Scientist: The target is UPF0102 protein G4O08_08545, from an Anaerolineae bacterium.

Its sequence is: MSRARRKMGMWGEKVAAAYLAERGYEILERNVRNAEGELDIVAKQGDWIVFVEVKARGSQEFGSPEEALTVSKQDRLRKTAWAYLEERECLDALWRIDVVAIEGTQAGGVDRLEHYEYAVGGGMNP

The starting design, an 81-residue minibinder, is: DKAEKFIKRIIKIIKKAKKKVKKLNKGSPEDYEKLYKEIKRLFEILKKFKEEIKDDDDPEIKMIRNLMSNALFYYEYKVKK

Computed backbone of the complex, before any changes:
Amino acid sequence: MSRARRKMGMWGEKVAAAYLAERGYEILERNVRNAEGELDIVAKQGDWIVFVEVKARGSQEFGSPEEALTVSKQDRLRKTAWAYLEERECLDALWRIDVVAIEGTQAGGVDRLEHYEYAVGGGMNP
Amino acid sequence: DKAEKFIKRIIKIIKKAKKKVKKLNKGSPEDYEKLYKEIKRLFEILKKFKEEIKDDDDPEIKMIRNLMSNALFYYEYKVKK
């Protein structure tokens, strides 16, 4: 991973985590890996375990950060989340996968943040 | 009110399907085919309802669509083979 891409990702996760915390989410873990893949943020909202995929890009980049997740990526996220829950014997929990899309830069701050609840399985409508 | 009744019905179907999957994993050979057919029927009902609400933006409907998606993923990858 390039230094610039790593910095953008780290900034995006920090922004997303702060956003979630301000809205009453408890951040459980960050950058979790298992046999199926990686999870950016694992959070809790009430009885819900919420997996958050963070998509960040600079304001000068083409395309939007919330561009649709491919079917393949969605399947990977589901498998990864499932493995996380299975390892912790939490398969009966309420859970969902959200997307937090961020435009901006570390230096310039956040230009736009959108939080898409149920992004995988529920649809990417705000 | 109508949305609330629909949501309760879907949750009941999901719970019933999960209970039957647990029985299938413990079951005897004589009951296997019948129980599997019942499980398949419940999940086909969920597929139909999920398609009917695929474009609904109501937050409660998005929540139930999510629960149905999680159940269908389990069926497709852990039960159906």

How does the design sit?

Colleague: Every structure and outcome here is predicted; none comes from measurement. The binder lays its third helix against the target. Binder residues Met63 and Leu67 cover the target's Trp48, while Asn66 and Asn70 hydrogen-bond to the backbone of its Trp95, in a strand. Further along, the binder's Phe73, Tyr74 and Tyr77 meet a target helix bearing Arg78, Lys79 and Trp82. This is our first baseline, the best design so far, on which each step builds.

Scientist: The binder's Lys50, in helix 2, grazes the target's Gly121. Would ordering phenylalanine in its place give me a better binder?

Colleague: No, an equivalent one is predicted, so the baseline stays. Phe50 rests on the target's Met124, but two hydrogen bonds to the target backbone disappear elsewhere, perhaps cancelling the gain.

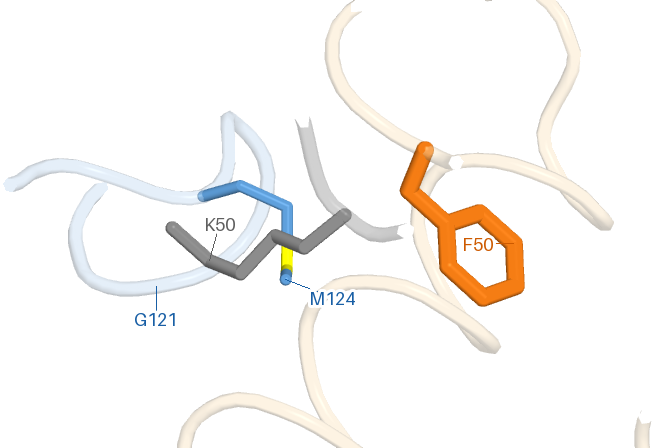
Phenylalanine in place of Lys50 near Gly121 and Met124, with the old side chain gray, the new one orange and target residues blue. Throughout, dashed lines are the polar contacts of just the one model drawn; some don't hold up in repeat predictions, and the text doesn't count them.

Scientist: In helix 3, Lys62 hydrogen-bonds to the target backbone at Gly123 and Asn125, and Ser69 touches its Gly121. Is binding lower or higher with phenylalanine in place of Lys62 and leucine in place of Ser69?

Colleague: Lower, by prediction. No reliable bound arrangement emerges, so contacts cannot tell us why.

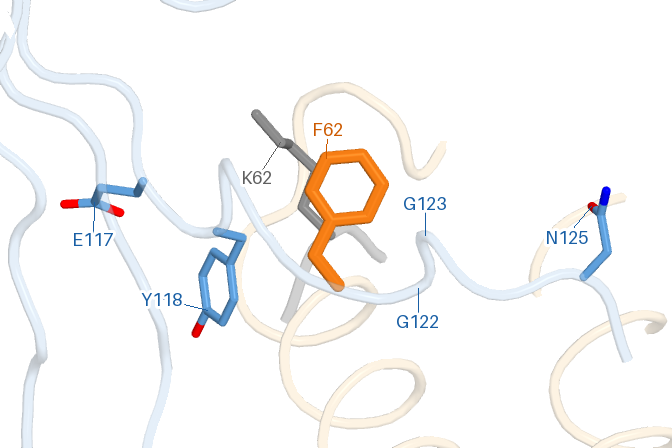
Phenylalanine in place of Lys62, with target Tyr118, Gly123 and Asn125.

Scientist: Take glutamine in place of Asn25, aspartate in place of Ser69 and tryptophan in place of Tyr77. Asn25, in helix 1, has no lasting partner; the others touch the target's Gly121 and Lys79, respectively. Does it bind more or less avidly?

Colleague: Far more avidly in the model, and all three edits enter the baseline. Trp77 spans the target's Glu36, Lys79 and Trp82, Asp69 stays against Gly121, and Gln25 brushes Glu86 and Leu91. The broader ring may help, but no edit can be credited alone.

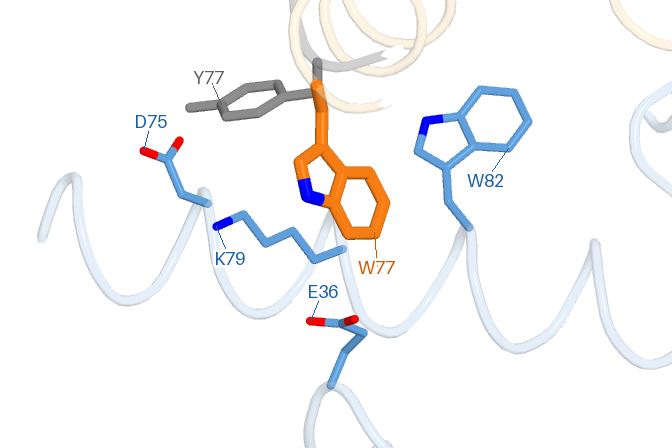
Tryptophan in place of Tyr77, with target Glu36, Lys79 and Trp82.

Scientist: Lys22 skims the target's Asp92, Tyr74 touches its Trp82 and hydrogen-bonds to its Glu86, and Lys78 forms a salt bridge with that glutamate. Would arginine in place of Lys22, valine in place of Tyr74 and tyrosine in place of Lys78 give me a better binder?

Colleague: No, a far worse one is expected. Arg22 pairs with Asp92, Val74 keeps only Trp82, and Tyr78 hydrogen-bonds to Trp82 and Glu86. Losing the ring at 74 and the charge at 78 may outweigh those gains.

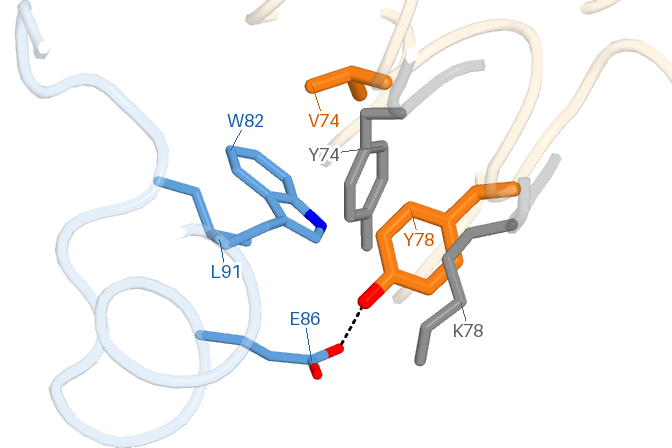
Valine in place of Tyr74 and tyrosine in place of Lys78, with target Trp82 and Glu86.

Scientist: Asp69 lies against the target's Gly121, while Asn70 touches its Trp95 and makes a backbone hydrogen bond to its Trp82. Is binding lower or higher with threonine in place of Asp69 and aspartate in place of Asn70?

Colleague: Predicted binding is much lower, with no dependable placement. Shifting the negative charge along the helix might be responsible, though that is conjecture.

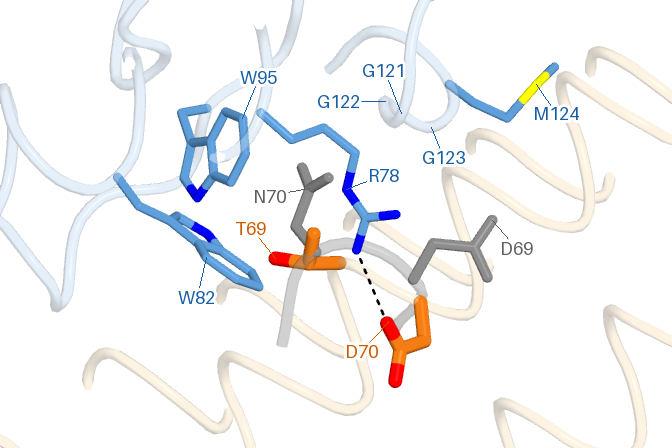
Threonine in place of Asp69 and aspartate in place of Asn70, with target Trp82, Trp95 and Gly121.

Scientist: Consider proline in place of Lys50, tyrosine in place of Lys62 and phenylalanine in place of Leu72. Of the three, only Lys62 steadily touches the target, at Tyr118. More or less avid binding?

Colleague: Far less avid, as modelled. Tyr62 keeps that contact, and the other two gain none. Proline may disrupt helix 2, since it cannot donate a backbone hydrogen bond, but its effect is not isolated.

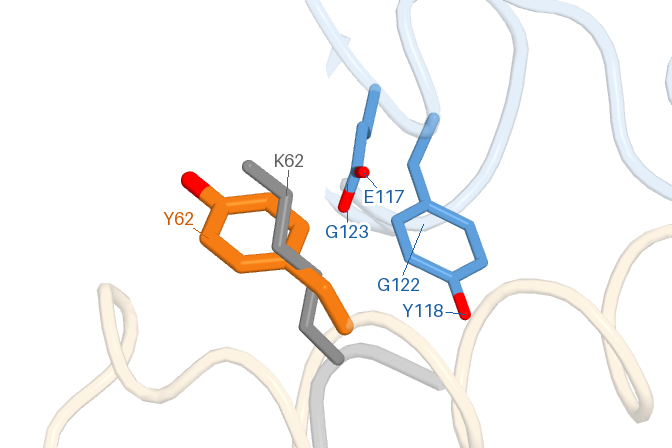
Tyrosine in place of Lys62, with target Glu117 and Tyr118.

Scientist: Would ordering just valine in place of Leu72, which has no regular target partner, improve the binder?

Colleague: No, it is predicted to be worse. Val72 also stays off the target, and the contacts offer no clear explanation. Valine's poorer fit to helices is one possibility.

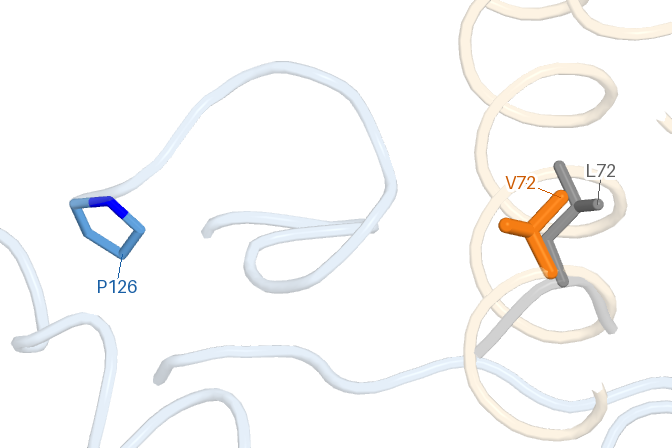
Valine in place of Leu72, with target Pro126.

Scientist: Asn66 hydrogen-bonds to the target's Trp95 backbone and touches its Arg96 and Tyr118. Asp69 meets its Gly121, and Lys19 has no stable contact. Is binding lower or higher with glutamine in place of Lys19, leucine in place of Asn66 and glutamate in place of Asp69?

Colleague: Much lower, as computed. Gln19 remains unengaged, and Glu69 bonds to the target's Gly122 backbone. Leu66 keeps the packing and adds Gly121, but its side chain cannot hydrogen-bond, which plausibly contributes.

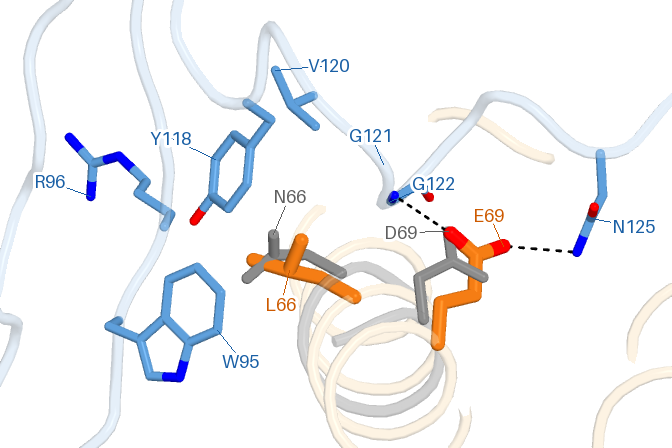
Leucine in place of Asn66 and glutamate in place of Asp69, with target Trp95, Tyr118 and Gly122.

Scientist: Leu67 sits against the target's Trp48 and Leu94, and Asn70 against its Trp82 and Trp95. With methionine in place of Leu67 and tyrosine in place of Asn70, is binding more or less avid?

Colleague: Far less, the prediction suggests. The binder finds no trustworthy position, so crowding by the tyrosine is only a guess.

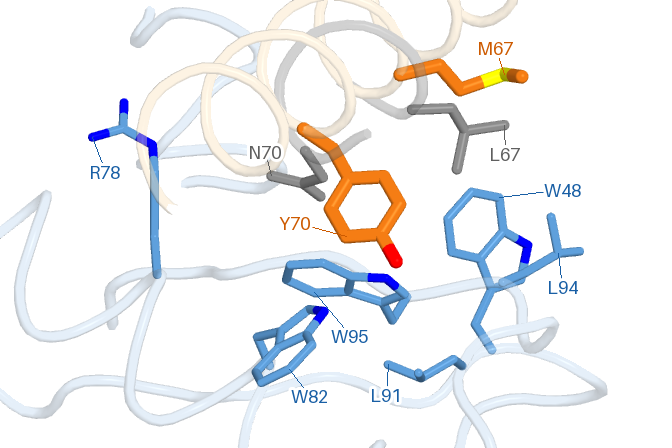
Methionine in place of Leu67 and tyrosine in place of Asn70, with target Trp48, Trp82 and Trp95.

Scientist: Leu67 has those same partners, and Lys78 pairs with the target's Glu86. Would glutamine in place of Leu67 and arginine in place of Lys78 give me a better binder?

Colleague: Yes, a better one is predicted, and both edits join the baseline. Gln67 still covers the target's Trp48 and now hydrogen-bonds to its Trp95 backbone, while Asn66 switches its bond from there to the Val120 backbone. The binder's Arg78 retains the salt bridge. Satisfying more target backbone may be the benefit, though the arginine could contribute too.

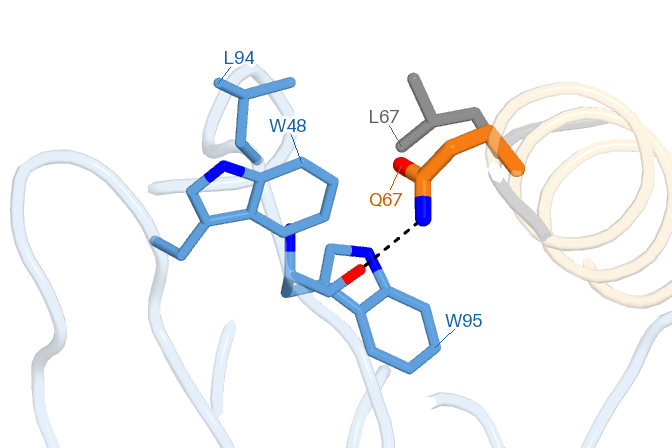
Glutamine in place of Leu67, with target Trp48, Leu94 and Trp95.

Scientist: Asn66 now meets the target's Tyr118 and Val120, and Trp77 its Glu36 and Lys79. Asp69 forms a salt bridge with the target's Arg78 and bonds to its Gly122 backbone. Is binding lower or higher with histidine in place of Asn66, asparagine in place of Asp69 and aspartate in place of Trp77?

Colleague: Far lower in the prediction, with no convincing complex to inspect. Removing a charge pair and a large ring together could be costly.

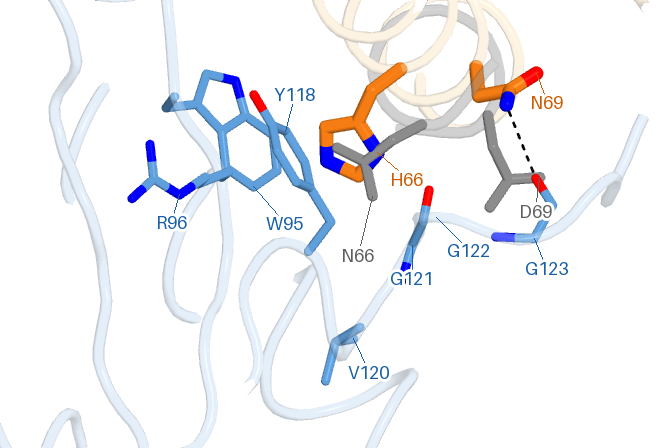
Histidine in place of Asn66 and asparagine in place of Asp69, with target Tyr118, Val120 and Gly122.

Scientist: Ala71 only brushes the target's Trp82. With valine in its place, does the design bind more or less avidly?

Colleague: Less avidly, according to the model. Val71 makes no closer contact, and nearby hydrogen bonds rearrange. Its branched side chain may nudge the helix, but the cause is unclear.

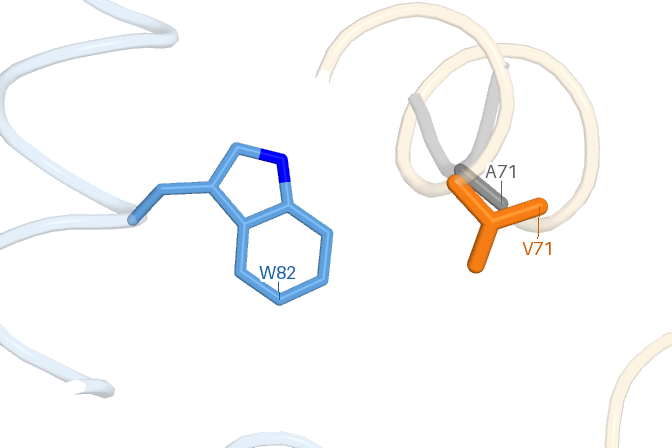
Valine in place of Ala71, with target Trp82.

Scientist: Phe73 lies across the target's Asp75, Arg78 and Lys79. Would ordering tryptophan in its place improve things?

Colleague: No, the predicted binder is far worse. Trp73 keeps those partners, reaches the target's Trp82 and hydrogen-bonds to its Asp75. These contacts do not explain the loss, so added contact is no guarantee of improvement.

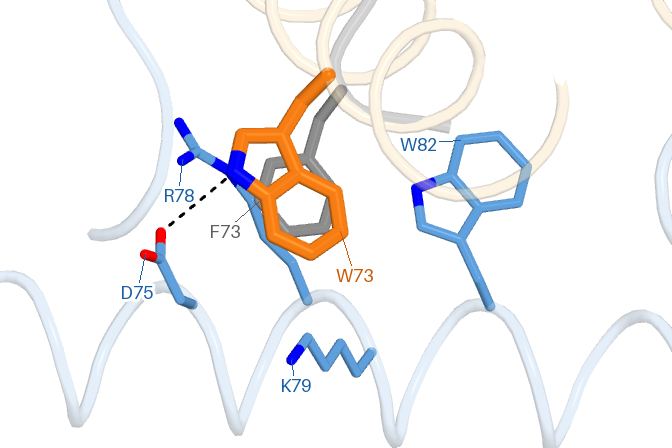
Tryptophan in place of Phe73, with target Asp75, Arg78, Lys79 and Trp82.

Scientist: Asn66 touches the target's Tyr118 and bonds to its Val120 backbone. Is binding lower or higher with methionine in its place?

Colleague: Computed binding is much lower. Met66 lies against the target's Tyr118 and Gly121 without that hydrogen bond. As with leucine, greasy packing seems a poor substitute for a small amide beside exposed backbone.

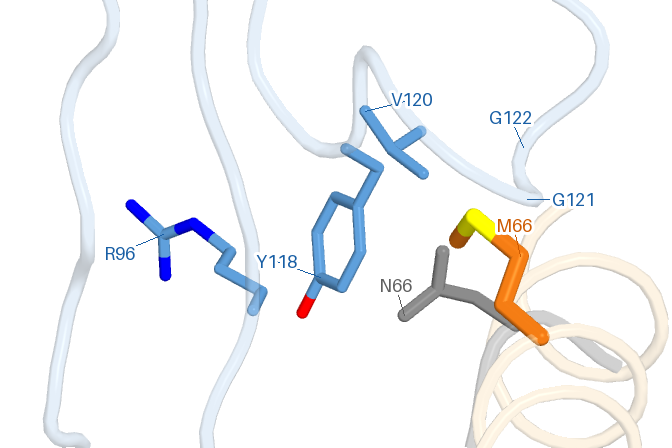
Methionine in place of Asn66, with target Tyr118, Val120 and Gly121.

Scientist: Tyr74 touches the target's Trp82 and Leu91 and hydrogen-bonds to its Glu86, which also pairs with the binder's Arg78. With phenylalanine in place of Tyr74 and lysine in place of Arg78, is binding more or less avid?

Colleague: Much less avid, by prediction. Phe74 retains only Trp82, which Lys78 merely grazes. Losing both links to Glu86 probably matters, although the edits' shares cannot be separated.

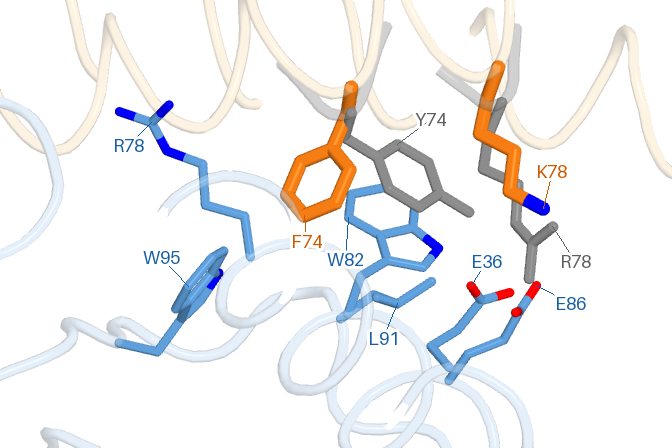
Phenylalanine in place of Tyr74 and lysine in place of binder Arg78, with target Trp82, Glu86 and Leu91.

Scientist: Arg65 skims the target's Gly122, and Trp77 covers its Glu36 and Lys79. Would tyrosine in place of Arg65 and aspartate in place of Trp77 make a better binder?

Colleague: No, a much worse one is expected. Tyr65 settles against Gly122, but Asp77 hardly reaches Lys79. Lost ring packing and an acid near the target's Glu36 are plausible contributors.

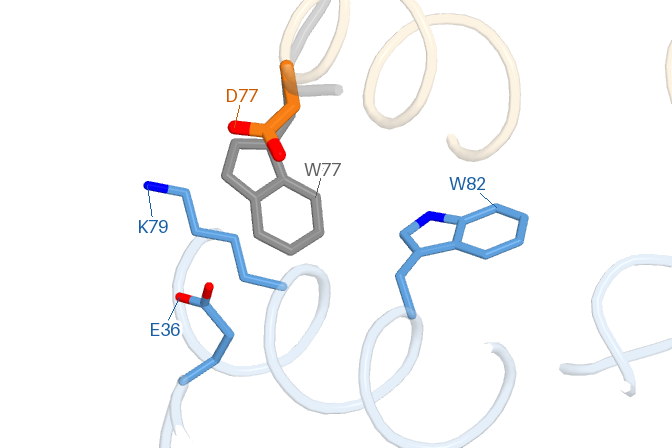
Aspartate in place of Trp77, with target Glu36, Lys79 and Trp82.

Scientist: Lys50 now lacks a steady partner, while Asn70 meets the target's Trp82 and Trp95. Is binding lower or higher with phenylalanine in place of Lys50 and leucine in place of Asn70?

Colleague: Far lower, as modelled. Phe50 stays unengaged, and Leu70 keeps both partners and adds the target's Arg78. Since Phe50 was neutral on the first baseline, suspicion falls on leucine, which may unsettle its neighbours: Asn66 loses its bond to the target's Val120, and Gln67 leaves Trp48.

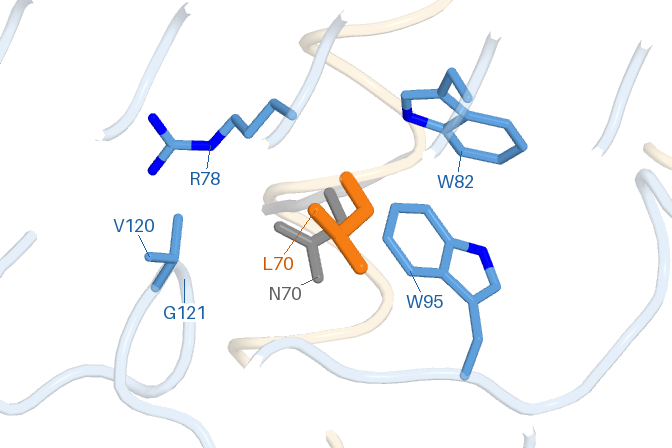
Leucine in place of Asn70, with target Arg78, Trp82 and Trp95.

Scientist: Lys18 rests on the target's Asp92, and Met63 on its Trp48 and Tyr118. With tyrosine in place of each, does the design bind more or less avidly?

Colleague: Far less avidly, the model suggests. Tyr18 makes only glancing contacts, Tyr63 loses Tyr118, and Gln67 lets go of the target's Trp48 and Trp95. One or both rings may fit poorly where flexible chains sat.

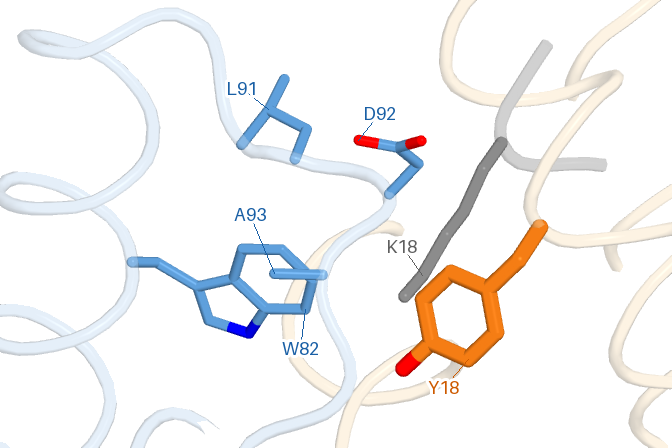
Tyrosine in place of Lys18, with target Trp82, Leu91 and Asp92.

Scientist: Val21, in helix 1, has no consistent target contact. Would ordering leucine in its place give me a better binder?

Colleague: Yes, a better one is predicted, and it becomes the baseline. Leu21 only brushes the target's Leu91, but Lys22 now rests on its Asp92, and Gln25 touches Leu91 and bonds to the Glu86 backbone. The longer side chain may help seat helix 1.

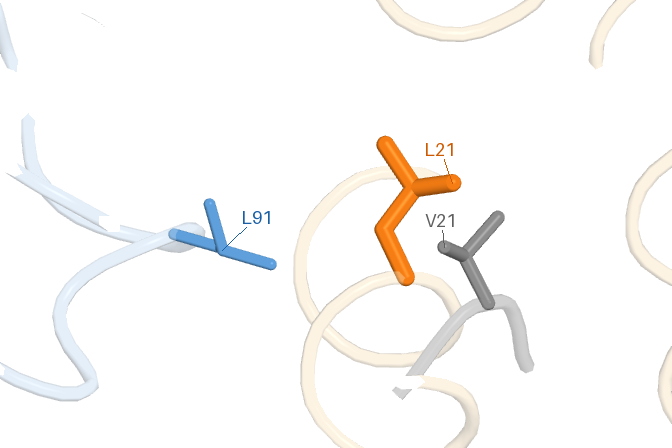
Leucine in place of Val21, with target Leu91.

Scientist: Which design is best overall?

Colleague: That one, carrying Leu21, Gln25, Gln67, Asp69, Trp77 and Arg78. It is predicted to bind far better than the start, with a confidently modelled interface.

Its sequence is: DKAEKFIKRIIKIIKKAKKKLKKLQKGSPEDYEKLYKEIKRLFEILKKFKEEIKDDDDPEIKMIRNQMDNALFYYEWRVKK

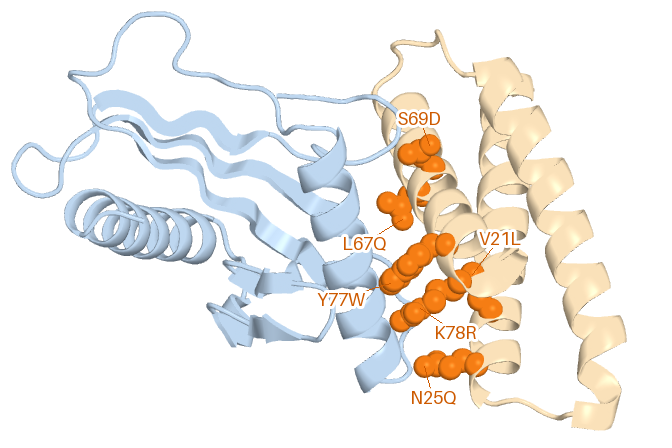
The final complex, with the target pale blue, the binder pale orange and side chains that differ from the start as orange spheres.

Scientist: So what does this target want from a binder?

Colleague: The predictions favor a third helix with amides at 66, 67 and 70 to hydrogen-bond to the target backbone around Trp95 and Val120, flanked by methionine at 63 against its Trp48 and Tyr118. Aspartate at 69 pairs with the target's Arg78. Phenylalanine at 73 and tryptophan at 77 cover the target helix, while tyrosine at 74 and arginine at 78 hold its Glu86. Helix 1 adds lysines at 18 and 22 beside the target's Asp92, with leucine at 21 and glutamine at 25 near its Leu91. Several of these preferences rest on combined edits.

The predictions argue against hydrophobic replacements at 66 or 70, valine at 71 or 72, tryptophan at 73 and, less certainly, aspartate at 77. Above all, they favor preserving the polar links to the target's backbone and Glu86 over simply adding bulk.